Redesigning a nanobody against NusB

NusB is a bacterial transcription antitermination factor, and the version here, possibly a single domain, comes from Erysipelothrix sp.

The target sequence: MIRQNERENAMIYLYQMLVKAEAKIEDILGDDGLLSDDFSGVIDNVLENIRNYRTLLDQQLIDWTFERLGFIEQAILLLALAEQKVLDTPKSVIIDEAIILSKKFSDEDSYKLVNATLDKVIQ

The starting nanobody: EVQLVESGGGLVQAGGSLGLSCSASGLTFSSYDMGWYRQAPGKQREFVARILVKGATFYADTVKGRFTISRDNAKNTVYLQMNSLKPEDTAVYYCSSVRNPEDDYWGQGTLVTVSS

Predicted starting complex, target first:
């Protein structure tokens, strides 16, 4: 529950950055939505490595590019890659939680893309 | 072919209320996150509110508790209810639809003027 909420807040933060919302994180998430220390580190890792992560994800997207994915899917995929590196979260947990986020925030079928992509890119 | 058309702007006294709406055509409305932005003269456009496909809502801190975003997928319309209006809320309000970087649309805006 607490770790799930932390991932959700981090995903929403990344989403708003990708959409280029010009609000600060406290303006977007409010009092309940502050980033934890762990997920602040995950966000920093995304920002430092986003070019590499986009390249890795592009390699796994047949007939698509990362930029053509919806912003929610982009945020979920970036968060998943960074969480693995920063927090050493097991692959199965990362994929399960990414599917939960996809079902909560995106289209009915988006979880299929998320699952297939992460299954390929996460070692 | 995608059109977002805002309506409901006008002149209102400080402390008053105003409801904006944005009608969308030429897109599968239920697949888009919808939002409102505003731009005061001489300032950068700023985020106001967003409602996601599944109904989650987000607000700028400056409007939280006073503004409410909602959507009606059956009518292809997103709304912004603005209460307790302040002169600082004076701006052109823009409707926005987003899904991915290549699929991002904007309306022409509707002017809201809040007088002292």
């Amino acid at each position: 529950m607490i770790r799930q909420n932390e991932r959700e807040n981090a995903m929403i933060y990344l989403y708003q950055m990708l959409v280029k919302a010009e609000a600060k994180i406290e303006d977007i998430l409010g009092d309940d939505g502050l980033l934890s220390d762990d997920f602040s580190g995950v966000i920093d890792n995304v920002l430092e490595n986003i070019r590499n992560y986009r390249t890795l994800l592009d390699q796994q997207l047949i007939d698509w590019t990362f930029e053509r994915l919806g912003f929610i899917e982009q945020a979920i995929l970036l968060l998943a890659l960074a969480e693995q590196k920063v927090l050493d979260t097991p692959k199965s947990v990362i994929i399960d939680e990414a599917i939960i986020l996809s079902k909560k925030f995106s289209d009915e079928d988006s979880y299929k893309l998320v699952n297939a992509t992460l299954d390929k890119v996460i070692q | 072919e995608v059109q977002l058309v805002e309506s409901g702007g006008g002149l209102v006294q400080a402390g008053g209320s105003l409801g904006l709406s944005c009608s969308a055509s030429g897109l599968t409305f239920s697949s888009y996150d919808m939002g409102w932005y505003r731009q005061a003269p001489g300032k950068q456009r700023e985020f106001v509110a967003r409602i996601l496909v599944k109904g989650a809502t987000f607000y700028a801190d400056t409007v939280k508790g006073r503004f409410t975003i909602s959507r009606d997928n059956a009518k292809n319309t997103v709304y912004l209810q603005m209460n307790s209006l302040k002169p600082e809320d004076t701006a052109v309000y823009y409707c926005s639809s987003v899904r991915n970087p290549e699929d991002d649309y904007w309306g022409q805006g509707t002017l809201v003027t809040v007088s002292s």

The site is largely helical. It takes in the target's Ile12, Tyr15, Gln16, Val19 and Lys20, a patch around Leu29, another around Phe71, and the stretch from Lys103 to Glu108. Both chains are numbered sequentially, with no antibody numbering scheme.

All structures here are predictions, and every effect on binding is computed from them, not measured. Each round alters the best design so far and is compared with it.

Round 1 makes two changes, R50Y in CDR2 and P101L in CDR3. The binder's Arg50 lies against the target's Tyr15 and hydrogen-bonds to Gln16, while its Pro101 rests on the target's Phe71. Predicted affinity falls. The complex cannot be modelled reliably, and either change could be responsible.

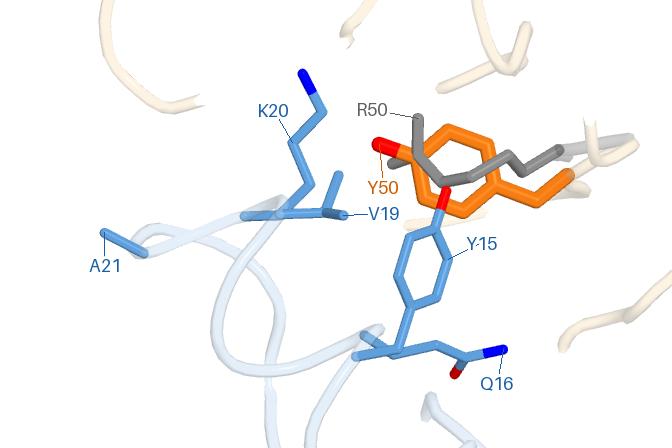
R50Y beside the target's Tyr15 and Gln16, with the old side chain gray, the new one orange and target residues blue. Only one of the repeated predictions is pictured each time, with dashes for its possible hydrogen bonds; the text counts only contacts that most of the models share.

Round 2 tries N100L in CDR3, where asparagine only grazes the target from Glu67 to Phe71. The result is a large predicted loss. No dependable pose emerges, but leucine may be too bulky or greasy for this spot.

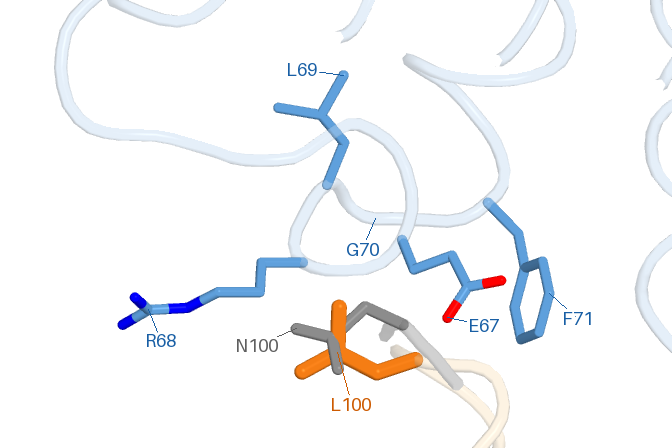
N100L next to target residues Glu67 through Phe71.

In round 3, R50M replaces the arginine that meets the target's Tyr15 and Gln16. Predicted affinity drops, and the binder's placement is uncertain. Methionine is long and flexible too, so the missing charged, hydrogen-bonding tip may be what matters.

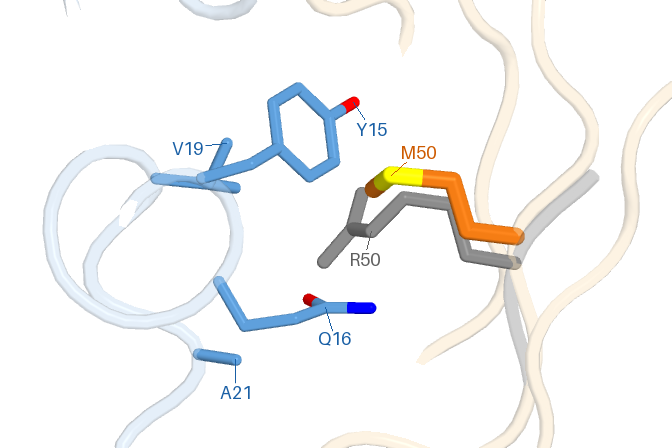
R50M with the target's Tyr15, Gln16 and Val19.

Round 4 pairs F58I in CDR2 with N100T. The binder's Phe58 sits on the target's Ile12, and Asn100 skims the Glu67 to Phe71 stretch. This brings a large predicted gain, and both changes are kept. Ile58 reaches the target's Ile12, Tyr15 and Gln16, Thr100 settles on Leu69, and the framework's Lys64 gains a hydrogen bond to the target's Leu29 backbone. Compact, branched side chains may let the surfaces sit closer, though neither change can be credited alone.

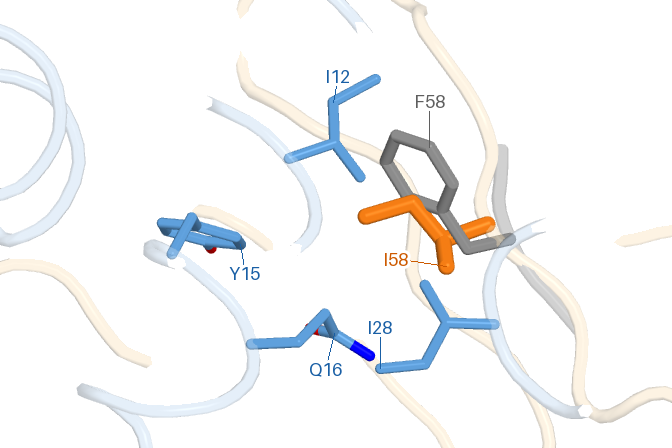
F58I among the target's Ile12, Tyr15, Gln16 and Ile28.

Round 5 tests R50T, at the arginine contacting the target's Tyr15 and Gln16. Predicted affinity falls sharply. Threonine hardly reaches either residue, and Ile58 loses Gln16, although the binder's Tyr37 picks up Lys20. A short polar side chain apparently cannot span the gap.

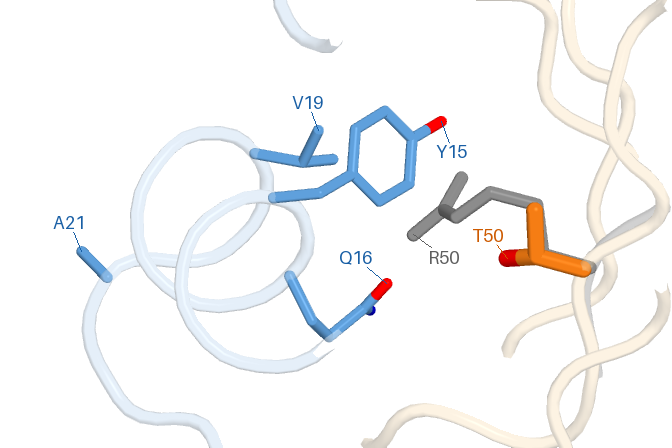
R50T near the target's Tyr15 and Gln16.

Round 6 brings R99Y to CDR3, where Arg99 makes a backbone-to-backbone hydrogen bond with the target's Phe71. The predicted loss is large. Tyrosine keeps that bond and adds contact with the target's Gly70, but Lys64 loses its bond to Leu29. Removing a positive charge near the target's acidic Glu73 and Asp107 may be the cost.

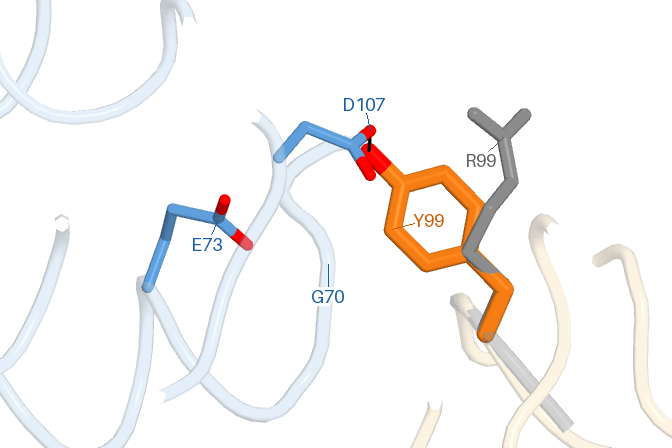
R99Y with the target's Gly70, Glu73 and Asp107.

Round 7 is K54W in CDR2. This lysine hydrogen-bonds to the target's backbone at Lys103 and Ser106, lies along Lys104 and Phe105, and forms a salt bridge with Glu108. Predicted affinity drops steeply, with no trustworthy pose. Tryptophan probably cannot replace an amino group that serves both backbone oxygens and an acid.

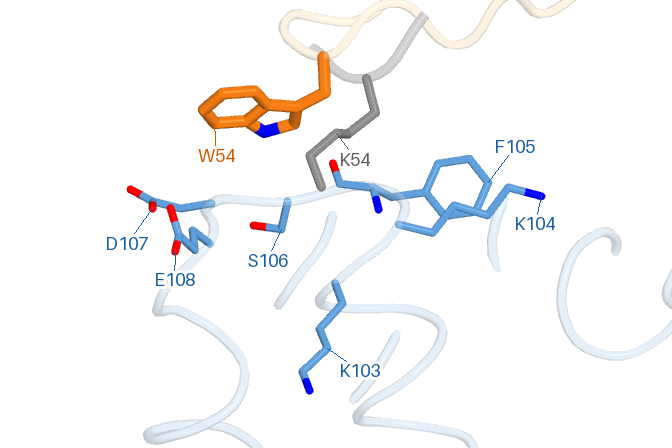
K54W against target residues Lys103 through Glu108.

Next door, round 8 applies V53I to a valine touching the target's Ser106. Predicted affinity rises, and the change stays. Isoleucine extends to the target's Asp107 as well, and Thr100 gains contact with Gly70. The extra carbon seems to fill spare room while keeping valine's branched shape.

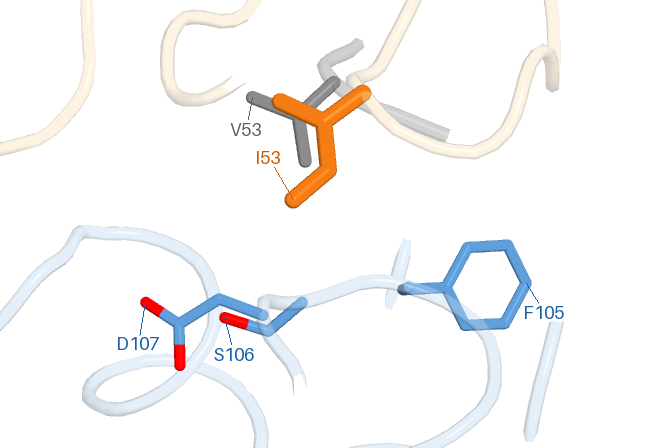
V53I beside the target's Phe105, Ser106 and Asp107.

Round 9 tries R99A. In the current model, Arg99 has a salt bridge to the target's Asp107 as well as its backbone bond to Phe71. A large predicted loss follows. The backbone bond survives and the binder's Leu52 gains contact with Tyr15, but the salt bridge is gone, again suggesting that charge matters here.

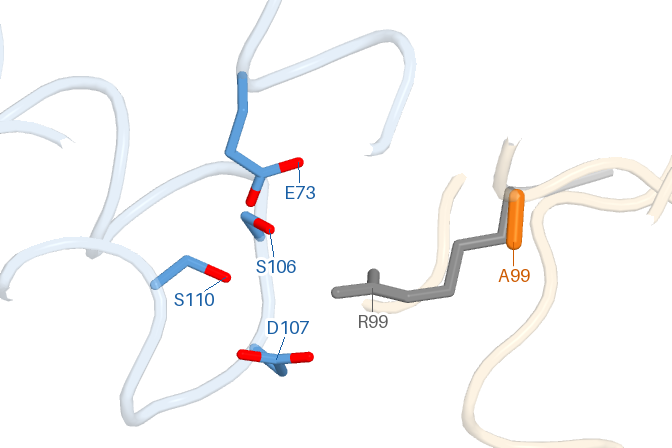
R99A near the target's Glu73, Ser106 and Asp107.

Round 10 combines R50F and P101I. Arg50 holds the target's Tyr15 and Gln16, and Pro101 touches its Glu67 and Phe71. Predicted affinity falls a long way, and the model settles on no reliable arrangement. Losing arginine's hydrogen bond or proline's rigidity could each contribute.

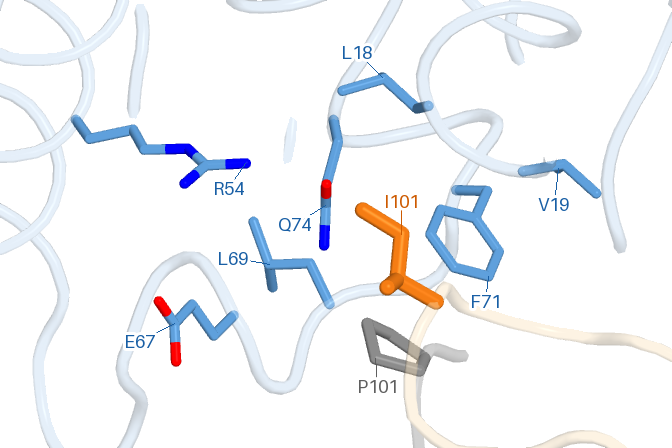
P101I laid onto the earlier design's pose, near the target's Glu67, Leu69 and Phe71.

Round 11 makes L52F in CDR2, where leucine only brushes the target's Tyr15, Ile72 and Phe105. It yields a predicted gain and is carried forward. Phenylalanine packs against these same residues and the binder's Asp33 closes on Tyr15, though Lys54 loses Phe105 and Ile58 loses Tyr15. The larger ring likely fills a hydrophobic hollow that leucine left partly empty.

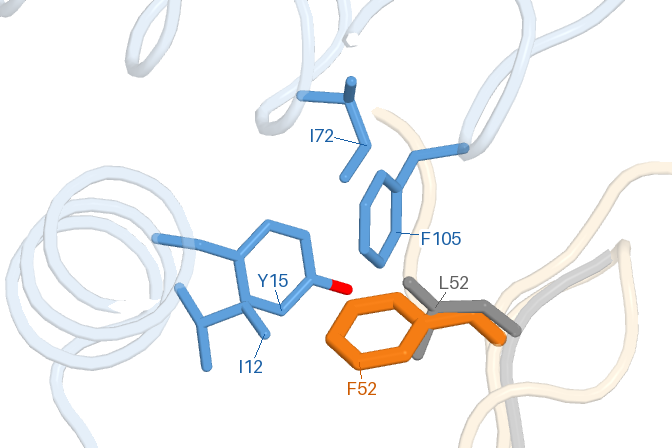
L52F among the target's Ile12, Tyr15, Ile72 and Phe105.

Round 12 puts R50Q at the arginine that leans on the target's Tyr15 and bonds to Gln16. The outcome is a heavy predicted loss. Glutamine touches Tyr15 and hydrogen-bonds to it in place of Gln16, while Asp33 no longer packs against that ring. Polarity without arginine's reach and charge appears insufficient.

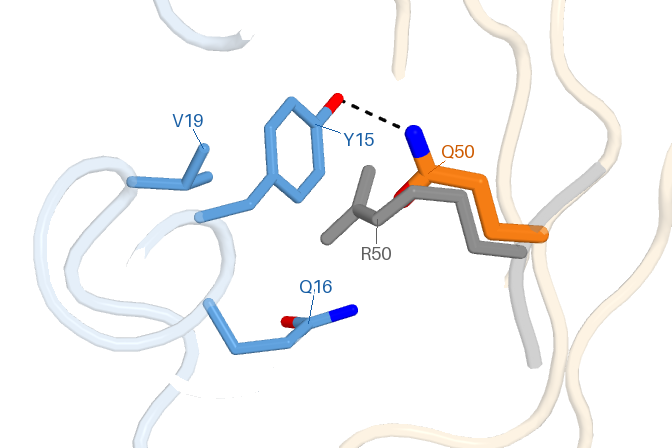
R50Q with the target's Tyr15, Gln16 and Val19.

Round 13 joins A56P in CDR2 with R99K. Ala56 touches the target's Phe105, and Arg99 has its backbone bond to Phe71. Predicted affinity rises, and both changes are adopted. Pro56 covers the target's Lys104 and Phe105, and Lys99 keeps the backbone bond. The binder's Lys54 regains Phe105, its Phe47 meets Leu29, and its Asp61 forms a backbone bond with Ile28. Proline may steady the loop while lysine preserves the charge, but their effects cannot be separated.

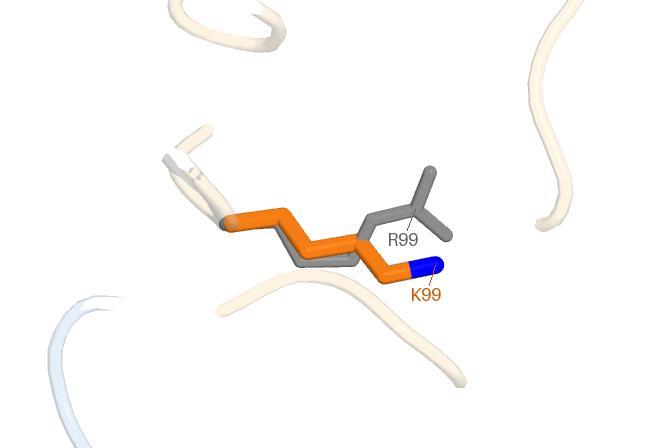
R99K, with no target residue close enough to be drawn.

Round 14 tests Y59L, at a CDR2 tyrosine in faint contact with the target's Ile28 and Leu29. Predicted affinity is essentially unchanged, so tyrosine stays. Leucine just grazes Leu29, and the binder's Lys64 stops packing against the target's Asp32. This position seems peripheral.

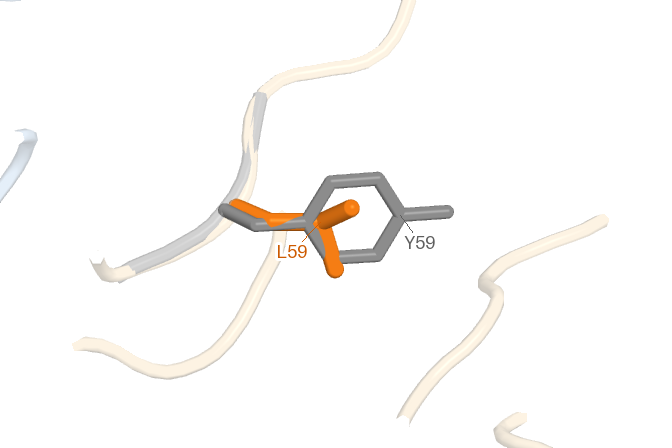
Y59L, with no target residue near enough to appear.

Round 15 turns to CDR1 with D33L, where aspartate hydrogen-bonds to the target's Tyr15. The predicted loss is severe, and the pose becomes uncertain. Leucine cannot accept a bond from the tyrosine hydroxyl, which plausibly leaves that group without a partner.

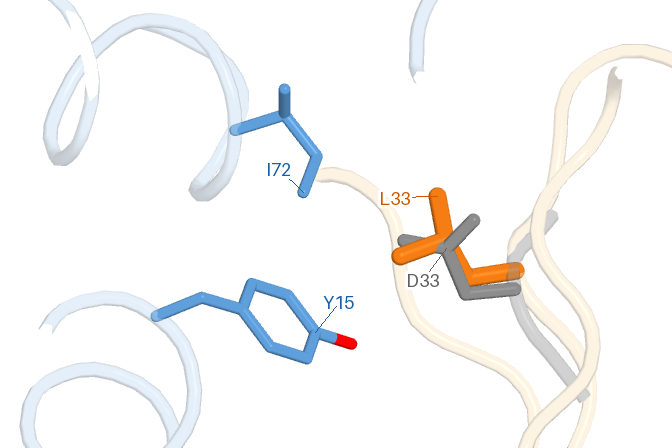
D33L beside the target's Tyr15 and Ile72.

In round 16, R50I replaces the arginine spanning the target's Tyr15 and Gln16. Predicted affinity plunges. Isoleucine still touches Tyr15, but the Gln16 bond disappears. The binder's Phe47 loses Leu29, its Ile58 loses Gln16 and its Lys54 loses the Glu108 salt bridge, while its Asp61 nears the like-charged Asp31. Arginine may help position the whole interface.

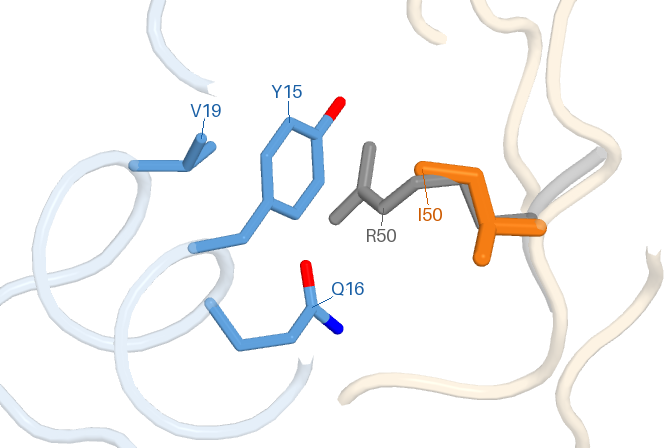
R50I near the target's Tyr15, Gln16 and Val19.

Round 17 couples I53H with P56I. Ile53 rests on the target's Ser106 and Asp107, and Pro56 on its Lys104 and Phe105. Together they give a predicted loss. Ile56 keeps proline's contacts, but His53 retains only Ser106. The Glu108 salt bridge breaks, the binder's Phe47 leaves Ile28 and Leu29, and its Asp61 approaches the target's Asp31. Either change could have shifted CDR2.

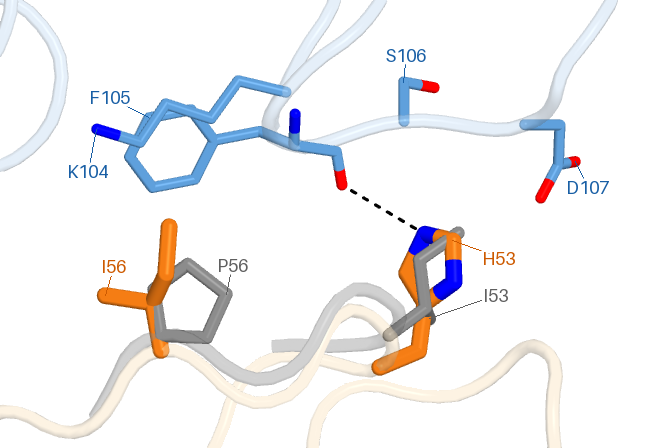
I53H and P56I along target residues Lys104 through Asp107.

Round 18 combines P56G with V98L in CDR3. Pro56 covers the target's Lys104 and Phe105, and Val98 sits against its Val19 and Phe71. Predicted affinity falls markedly, leaving no credible pose. Glycine may loosen CDR2, or leucine may crowd a space that suits valine.

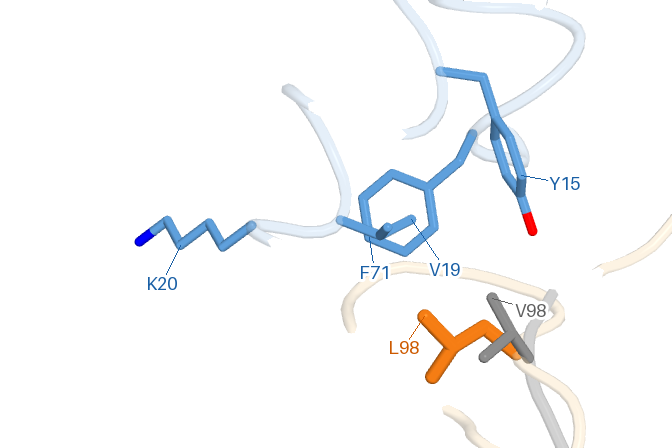
V98L among the target's Tyr15, Val19, Lys20 and Phe71.

The best design overall comes from round 13 and carries L52F, V53I, A56P, F58I, R99K and N100T. It shows a large predicted gain over the start, with a confidently modelled interface.

Its sequence: EVQLVESGGGLVQAGGSLGLSCSASGLTFSSYDMGWYRQAPGKQREFVARIFIKGPTIYADTVKGRFTISRDNAKNTVYLQMNSLKPEDTAVYYCSSVKTPEDDYWGQGTLVTVSS

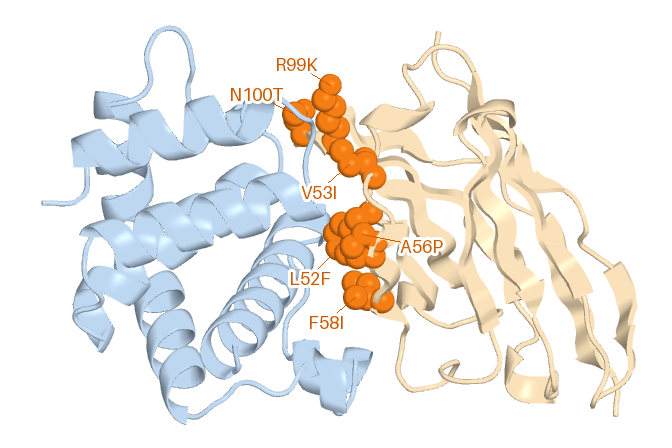
The final complex, target pale blue and binder pale orange, with side chains that differ from the start as orange spheres.

The predictions favor a binder that keeps its polar anchors: Asp33 for the target's Tyr15, Arg50 for Tyr15 and Gln16, and Lys54 for the backbone near Lys103 and the acid of Glu108. Position 99 appears to need a positive side chain, although its modelled hydrogen bond to Phe71 uses only the backbone.

Around those anchors, the models favor snug packing: an aromatic ring at 52 against the target's Tyr15, Ile72 and Phe105, and isoleucine at 53 against Ser106 and Asp107. The binder's Pro56, Ile58 and compact Thr100 also belong to the favored design, though each arrived with a second change. Its Val98 and Pro101 flank the target's Phe71 and were never replaced alone, and its framework adds contacts around the target's Lys20 and Leu29.

What the predictions disfavor is trading a charged anchor for a hydrophobic or neutral side chain, above all at position 50, where every replacement tried brings a predicted loss. Leucine at 100 is also best avoided.